# Designing a minibinder against a Jiangella excisionase-family protein

Target, a DNA binding domain-containing protein of the excisionase family from Jiangella: MNEQPDTESEAADDQSPKLLKVREVAVALNVSAMTVYRDIEDGKVPATRIRGSWRVPASYVDDVLADALRRQAEAKARRPHVA

Starting binder, 94 residues: MKEKLKDFFRVMKAFANDLDNSEDFKDFLEFMEELKEAVEKGKSLEEIKEIFEKYYEKMAKKADKEDAEFMKDMFKEMWKEFKKIMKKEGLLNN

The predicted pose of the binder on its target:
Amino acid sequence: MNEQPDTESEAADDQSPKLLKVREVAVALNVSAMTVYRDIEDGKVPATRIRGSWRVPASYVDDVLADALRRQAEAKARRPHVA
Amino acid sequence: MKEKLKDFFRVMKAFANDLDNSEDFKDFLEFMEELKEAVEKGKSLEEIKEIFEKYYEKMAKKADKEDAEFMKDMFKEMWKEFKKIMKKEGLLNN
Repeated sequence: MNEQPDTESEAADDQSPKLLKVREVAVALNVSAMTVYRDIEDGKVPATRIRGSWRVPASYVDDVLADALRRQAEAKARRPHVA
Repeated sequence: MKEKLKDFFRVMKAFANDLDNSEDFKDFLEFMEELKEAVEKGKSLEEIKEIFEKYYEKMAKKADKEDAEFMKDMFKEMWKEFKKIMKKEGLLNN
């Protein structure tokens, strides 16, 4: 029974770039799947096709979230309550 | 065809291309063609809603549970966006 590989699974292959389905990207970014498809078609998302399905690197999701937080922090820093 | 509607169909095509079996791909292309024809013929929003419901039922019923939920969300978002487009074009009275 090879189903004791919880640690092997984690150790073996999961450090490769994780590829997410569009549904997973939409959930992670809290946007509609249509938004994700639009971003793919606009060339804003590093999407690749694997057997006819879109796959998006998880690092892209991380980058988008980091950028959004950065913009939010910049907006807060511009609030006049500090000045 | 208006720019926003052209973009809508472009995004629908992107979803179609993301379907991993030929029957779902074929069904969704049929949906797109029927929807395009309905828009071109000036069908009512109610008639177009029937097209959305027809293809949602056709595709979601044969999907497994996770795919059916995604299909449901996708059809709901497509319908929501379609309505917004039609409202801005003055085809939806509200």

The target site has a helical surface, where Ala33, Met34, Tyr37 and Ile40 lie among the charged Arg23, Arg38, Glu41 and Asp42. Beside it are strands bearing Arg49, Ser53 and Trp54. The binder faces this site with helices 1 and 4.

All structures and outcomes here are computed, and none has been confirmed by experiment. Mutations are always in the binder, and each trial is compared with the running best, initially the starting design.

## Trial 1

Met74 to Ile and Glu77 to Ser alter helix 4, where the methionine packs on target Met34 and Tyr37 and the glutamate on Ser32 and Met34. Predicted binding is essentially unchanged, and neither mutation is kept. Ile74 touches target Ala33 instead, and Ser77 retains only Met34, suggesting that this edge tolerates shorter side chains.

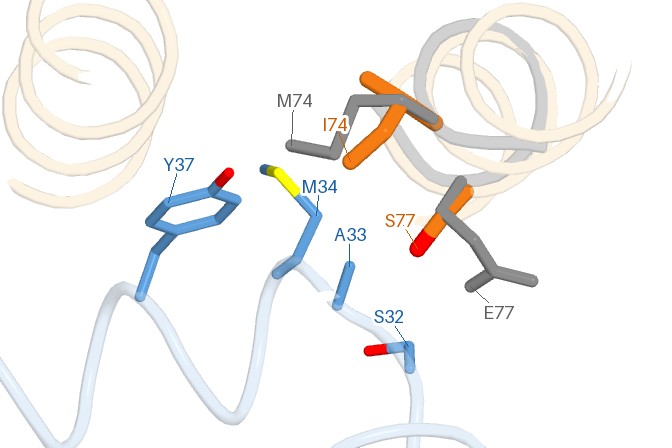
Met74 to Ile and Glu77 to Ser near target Ser32, Ala33, Met34 and Tyr37, with old side chains gray, new ones orange and target residues blue. Each close-up shows one of several predicted models, with close polar atoms joined by dashes; the discussion ignores those that don't recur across predictions.

## Trial 2

Helix 1 receives Arg10 to Asn and Asp18 to Tyr. Arg10 forms a salt bridge with target Asp42, while Asp18 hydrogen bonds to target Tyr37 and the Trp54 backbone. Predicted affinity falls sharply, and the pair is dropped. No reliable bound arrangement emerges. A bulky ring probably cannot reproduce the compact carboxylate's hydrogen bonds, though the lost arginine may contribute.

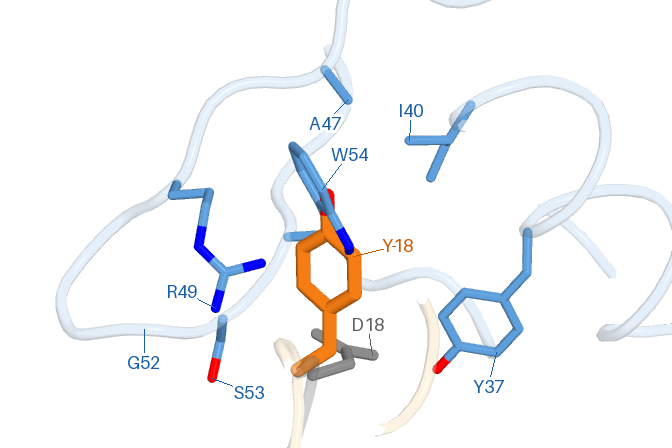
Asp18 to Tyr, overlaid on the earlier pose near target Tyr37, Ser53 and Trp54.

## Trial 3

Val11 to Glu and Phe15 to Leu replace helix 1 residues that rest on target Met34 and Arg38, and on Tyr37, respectively. The modelled interaction gets much weaker, so the starting design stays. The binder's placement becomes uncertain. Burying a charge near the target's methionine and removing an aromatic partner for its tyrosine could both be costly.

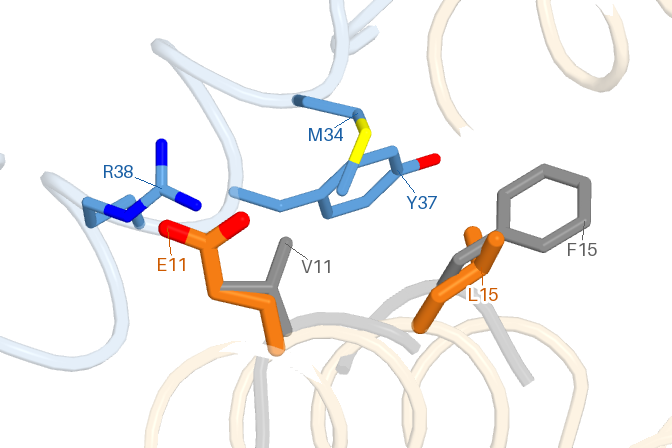
Val11 to Glu and Phe15 to Leu, overlaid on the earlier pose near target Met34, Tyr37 and Arg38.

## Trial 4

Ala14 to Val enlarges a helix 1 residue touching target Tyr37 and Glu41, and Glu77 to Asp shortens one lying against target Ser32 and Met34. Predicted affinity rises, making this the running best. Val14 adds packing on target Ile40 and Trp54 and a backbone hydrogen bond to Trp54, whereas Asp77 only grazes its neighbors. The valine likely fills spare hydrophobic space, although its effect is not isolated.

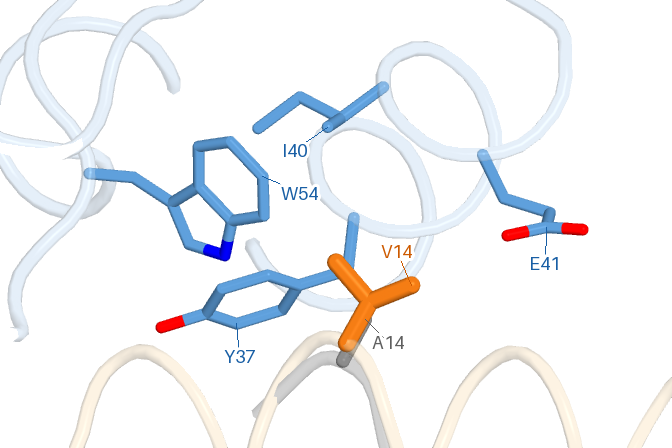
Ala14 to Val among target Tyr37, Ile40, Glu41 and Trp54.

## Trial 5

The mutations are Asp7 to Arg, Val14 to Leu and Glu66 to Asp. Asp7 pairs with target Arg38 but sits near Asp42, Val14 occupies the pocket beside Trp54, and Glu66 in helix 4 pairs with target Arg23. Predicted binding is reduced, and all three are discarded.

Leu14 loses target Ile40 and the backbone hydrogen bond, so it may fit less well than valine. Arg7 bridges to target Asp42 but approaches the like-charged Arg38, and Asp66 swaps its salt bridge for a backbone hydrogen bond.

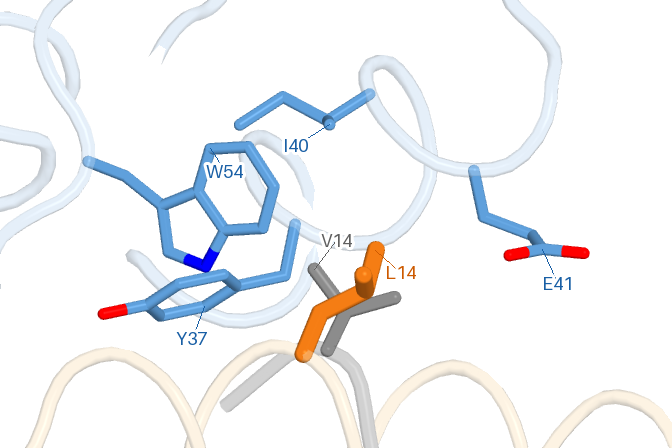
Val14 to Leu among target Tyr37, Ile40, Glu41 and Trp54.

## Trial 6

Phe8 to Asn and Val11 to Ile change two helix 1 residues covering target Met34, with Val11 also touching Tyr37 and Arg38. The combination is computed to be unfavorable and is set aside. Asn8 scarcely reaches the methionine, and Ile11 extends to target Glu41. Binder Val14 loses its hold on target Ile40 and Trp54, hinting that the helix shifts away from that pocket.

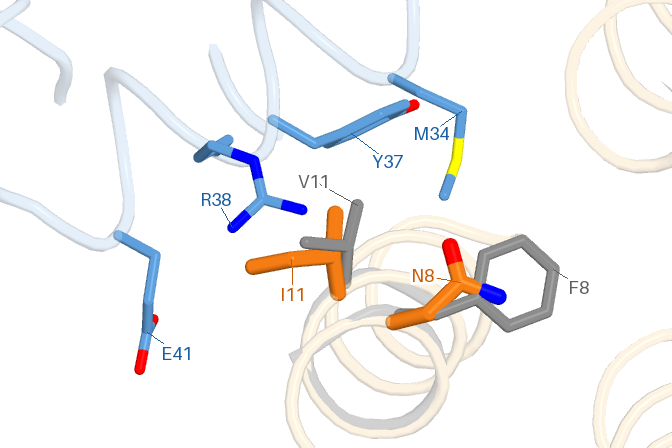
Phe8 to Asn and Val11 to Ile near target Met34, Tyr37, Arg38 and Glu41, with the old binder overlaid on the new pose.

## Trial 7

Phe15 to Ser and Phe70 to Leu remove two aromatic rings. Both contact target Tyr37, and Phe70, in helix 4, also lies on Arg23 and Ala33. Predicted affinity drops steeply, and the running best stands. The model finds no convincing way to dock this variant, plausibly because too little nonpolar surface is left against the tyrosine.

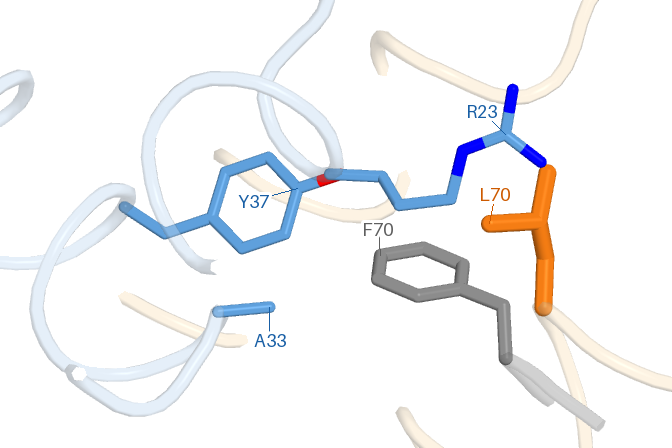
Phe70 to Leu beside target Arg23, Ala33 and Tyr37.

## Trial 8

Asp7 to Lys reverses the charge next to target Arg38 and Asp42, while Asn17 to Leu changes a helix 1 residue resting on target Arg49 and Trp54. The modelled interaction gets stronger, and both mutations carry forward.

Lys7 forms salt bridges with target Glu41 and Asp42, replacing repulsion near the latter with attraction. Leu17 keeps the packing and adds a backbone hydrogen bond to Arg49, and its nonpolar side chain should suit the tryptophan ring. Either mutation could account for the gain.

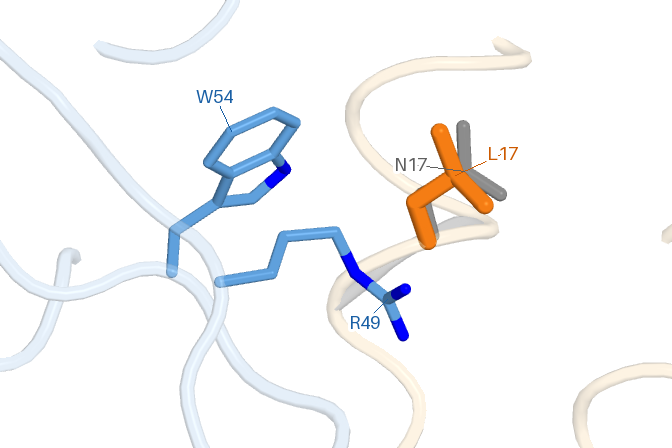
Asn17 to Leu against target Arg49 and Trp54.

## Trial 9

This trial combines Arg10 to Gln, Val14 to Phe and Asp18 to Glu. Arg10 now pairs with target Glu41, Val14 sits between target Tyr37 and Trp54, and Asp18 hydrogen bonds to both of those aromatics. Predicted binding is greatly reduced, and none is retained.

Glu18 preserves the hydrogen bonds, but Gln10 lacks the salt bridge, Phe14 loses Tyr37, and binder Leu17 stops packing on target Arg49 and Trp54. The larger side chains may push the helix off the strands.

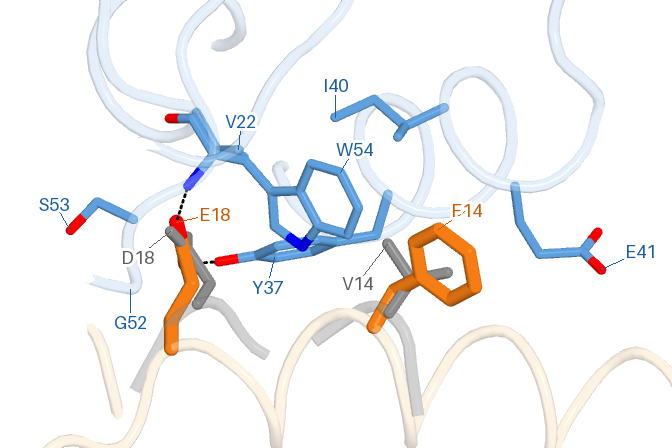
Val14 to Phe and Asp18 to Glu near target Tyr37, Ile40, Ser53 and Trp54.

## Trial 10

Lys7 to Asp, Asp18 to Phe and Leu19 to Ser are made together. Lys7 pairs with target Glu41 and Asp42, Asp18 bonds to Tyr37 and Trp54, and the loop residue Leu19 just brushes target Gly52. The set is computed to be highly unfavorable and is abandoned. No dependable pose results. Phenylalanine cannot make the aspartate's side-chain hydrogen bonds, a likely problem on top of losing the lysine's salt bridges.

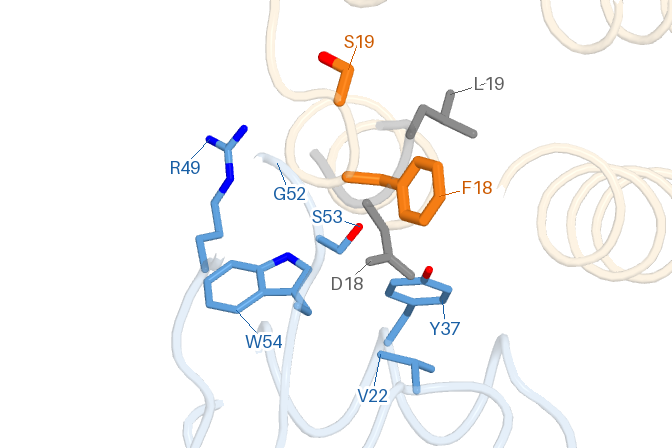
Asp18 to Phe and Leu19 to Ser near target Tyr37, Gly52, Ser53 and Trp54.

## Trial 11

Arg10 to Lys, Leu17 to Asp and Asp18 to Trp affect the salt bridge to target Glu41, the packing on Arg49 and Trp54, and the hydrogen bonds to Tyr37 and Trp54, respectively. Predicted affinity falls a long way, leaving the running best in place. The complex is too uncertain to assign contacts. An aromatic at 18 is again suspect, though a charge at 17 may also sit badly against the target's tryptophan.

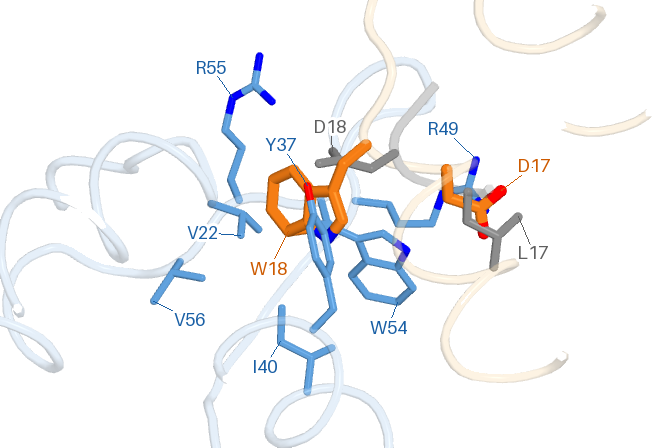
Leu17 to Asp and Asp18 to Trp near target Tyr37, Arg49 and Trp54.

## Trial 12

Val11 to Thr adds a hydroxyl beside target Tyr37, Arg38 and Glu41, and Trp79 to Phe alters a helix 4 residue with no lasting target contact. The modelled interaction stays about level, and neither is adopted. Thr11 keeps Tyr37 and Arg38 and trades Glu41 for Met34. Its valine-like shape probably explains the tolerance.

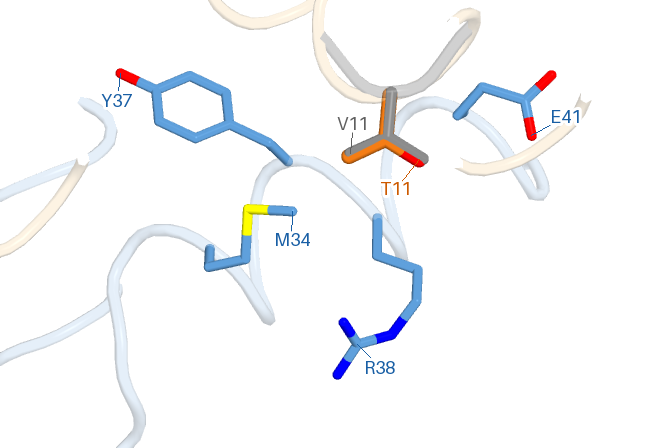
Val11 to Thr beside target Met34, Tyr37, Arg38 and Glu41.

## Trial 13

The mutations are Lys2 to Pro, Asp20 to Glu and Lys62 to Arg. Lys2, near the N terminus, and Lys62, in helix 3, stay clear of the target, while Asp20, in the loop after helix 1, skims target Arg51 and Gly52. Predicted binding is improved, and all three join the running best.

Glu20 makes a salt bridge with target Lys21 and both packs on and hydrogen bonds to Ser53. Its extra reach is the likeliest explanation, although Pro2 and Arg62, still out of contact, could act indirectly.

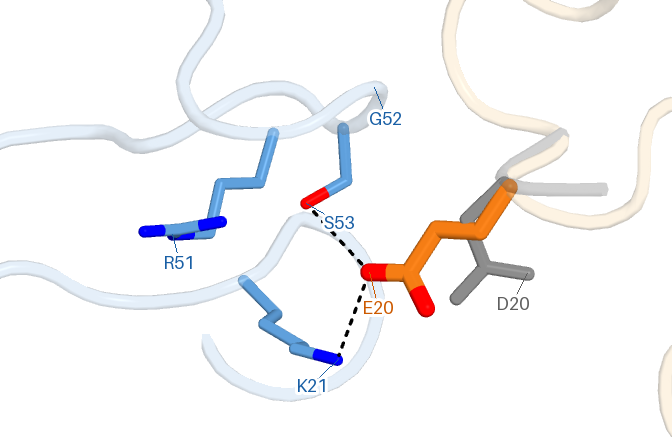
Asp20 to Glu near target Lys21, Arg51, Gly52 and Ser53.

## Trial 14

Phe15 to Lys, Glu20 to Phe and Phe70 to Tyr change the residues meeting target Tyr37, Lys21 and Ser53, and Arg23 and Ala33, respectively. The modelled interaction becomes far weaker, and the mutations are rejected. The variant has no well-defined position on the target. A charge replacing the ring at 15 and the loss of the loop's polar partner are both plausible causes.

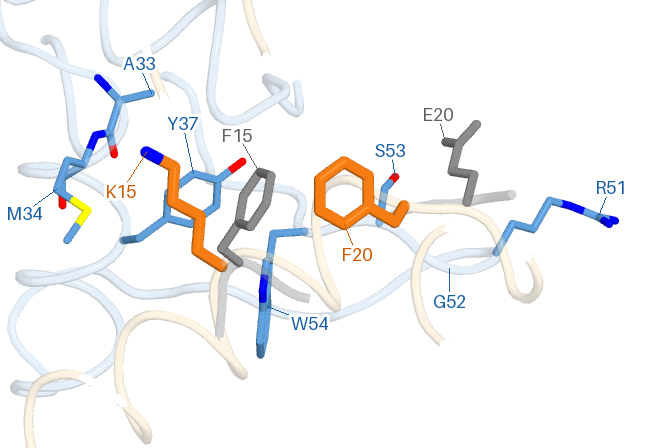
Phe15 to Lys and Glu20 to Phe, overlaid on the earlier pose near target Tyr37, Gly52 and Ser53.

## Trial 15

Val11 to Trp and Phe15 to Trp enlarge two residues packed on target Tyr37, with Val11 also touching Met34, Arg38 and Glu41. Predicted affinity declines severely, so neither is kept. Both tryptophans still meet Tyr37, but binder Met74 loses target Ala33 and Met34. The added bulk may wedge helix 4 away.

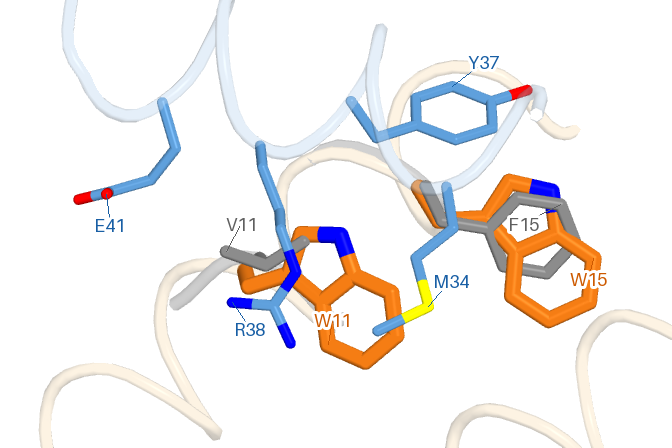
Val11 to Trp and Phe15 to Trp beside target Met34, Tyr37, Arg38 and Glu41.

## Trial 16

Val11 to Thr returns, with Asp73 to Glu and Met74 to Thr in helix 4. Val11 spans target Met34, Tyr37, Arg38 and Glu41, Asp73 makes no steady contact, and Met74 covers target Ala33, Met34 and Tyr37. Predicted binding hardly changes, and the running best is retained.

Thr11 keeps only Tyr37 and Arg38, Thr74 only Met34, and binder Glu20 loses its salt bridge. Binder Phe70 gains target Tyr37, but the contacts do not clearly explain the even result.

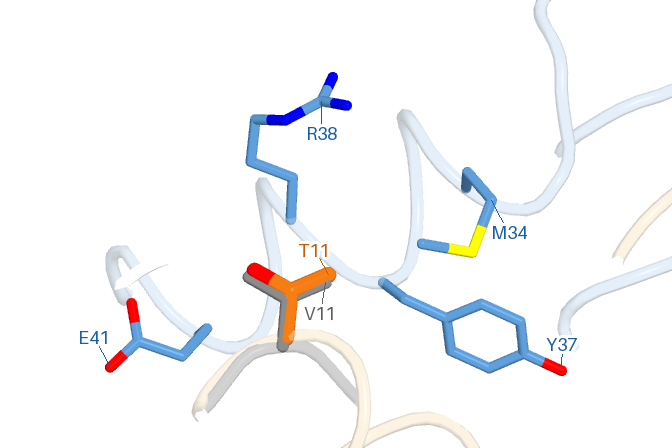
Val11 to Thr near target Met34, Tyr37, Arg38 and Glu41.

## Trial 17

Phe8 to Leu shrinks a residue lying on target Met34, and Arg10 to Lys changes the partner of target Glu41. The pair is computed to be roughly neutral and is not carried forward. Leu8 makes only faint contact, and Lys10 packs on Glu41 without a salt bridge, so neither original interaction appears essential.

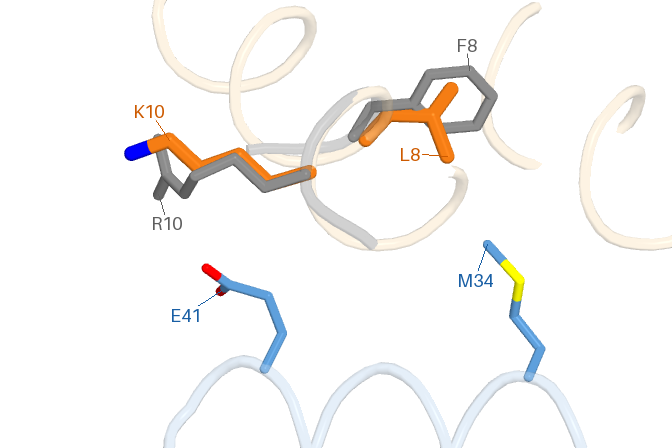
Phe8 to Leu and Arg10 to Lys near target Met34 and Glu41.

## The final design

The overall best comes from trial 13 and carries Lys2 to Pro, Asp7 to Lys, Ala14 to Val, Asn17 to Leu, Asp20 to Glu, Lys62 to Arg and Glu77 to Asp. Its interface is confidently modelled, and its predicted binding is far stronger than the starting design's.

Final sequence: MPEKLKKFFRVMKVFALDLENSEDFKDFLEFMEELKEAVEKGKSLEEIKEIFEKYYEKMAKRADKEDAEFMKDMFKDMWKEFKKIMKKEGLLNN

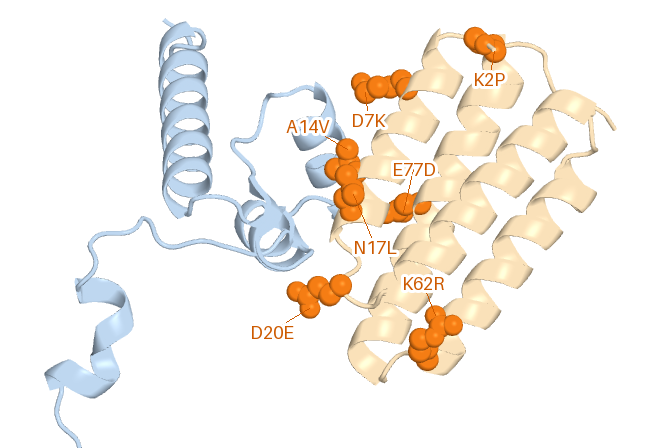
The final complex, with the target pale blue, the binder pale orange and side chains that differ from the start as orange spheres.

## What this target wants from a binder

The predictions favor a closely fitted helix 1 against target Tyr37 and Trp54. That means a small branched residue at binder position 11 (valine or threonine), valine at 14, phenylalanine at 15, leucine at 17 and aspartate at 18 to hydrogen bond with both target aromatics. Around this core, they favor lysine at 7 facing target Glu41 and Asp42, and glutamate at 20 reaching Lys21 and Ser53.

On helix 4, binder Phe70 covers target Arg23 and Ala33 and seems worth keeping, while positions 74 and 77 accept shorter side chains.

The predictions disfavor large rings at 11, 14 and 18, and every variant that replaces Phe15 or Asp18 has much weaker modelled binding. Because mutations always come in groups, these preferences for individual positions remain inferences.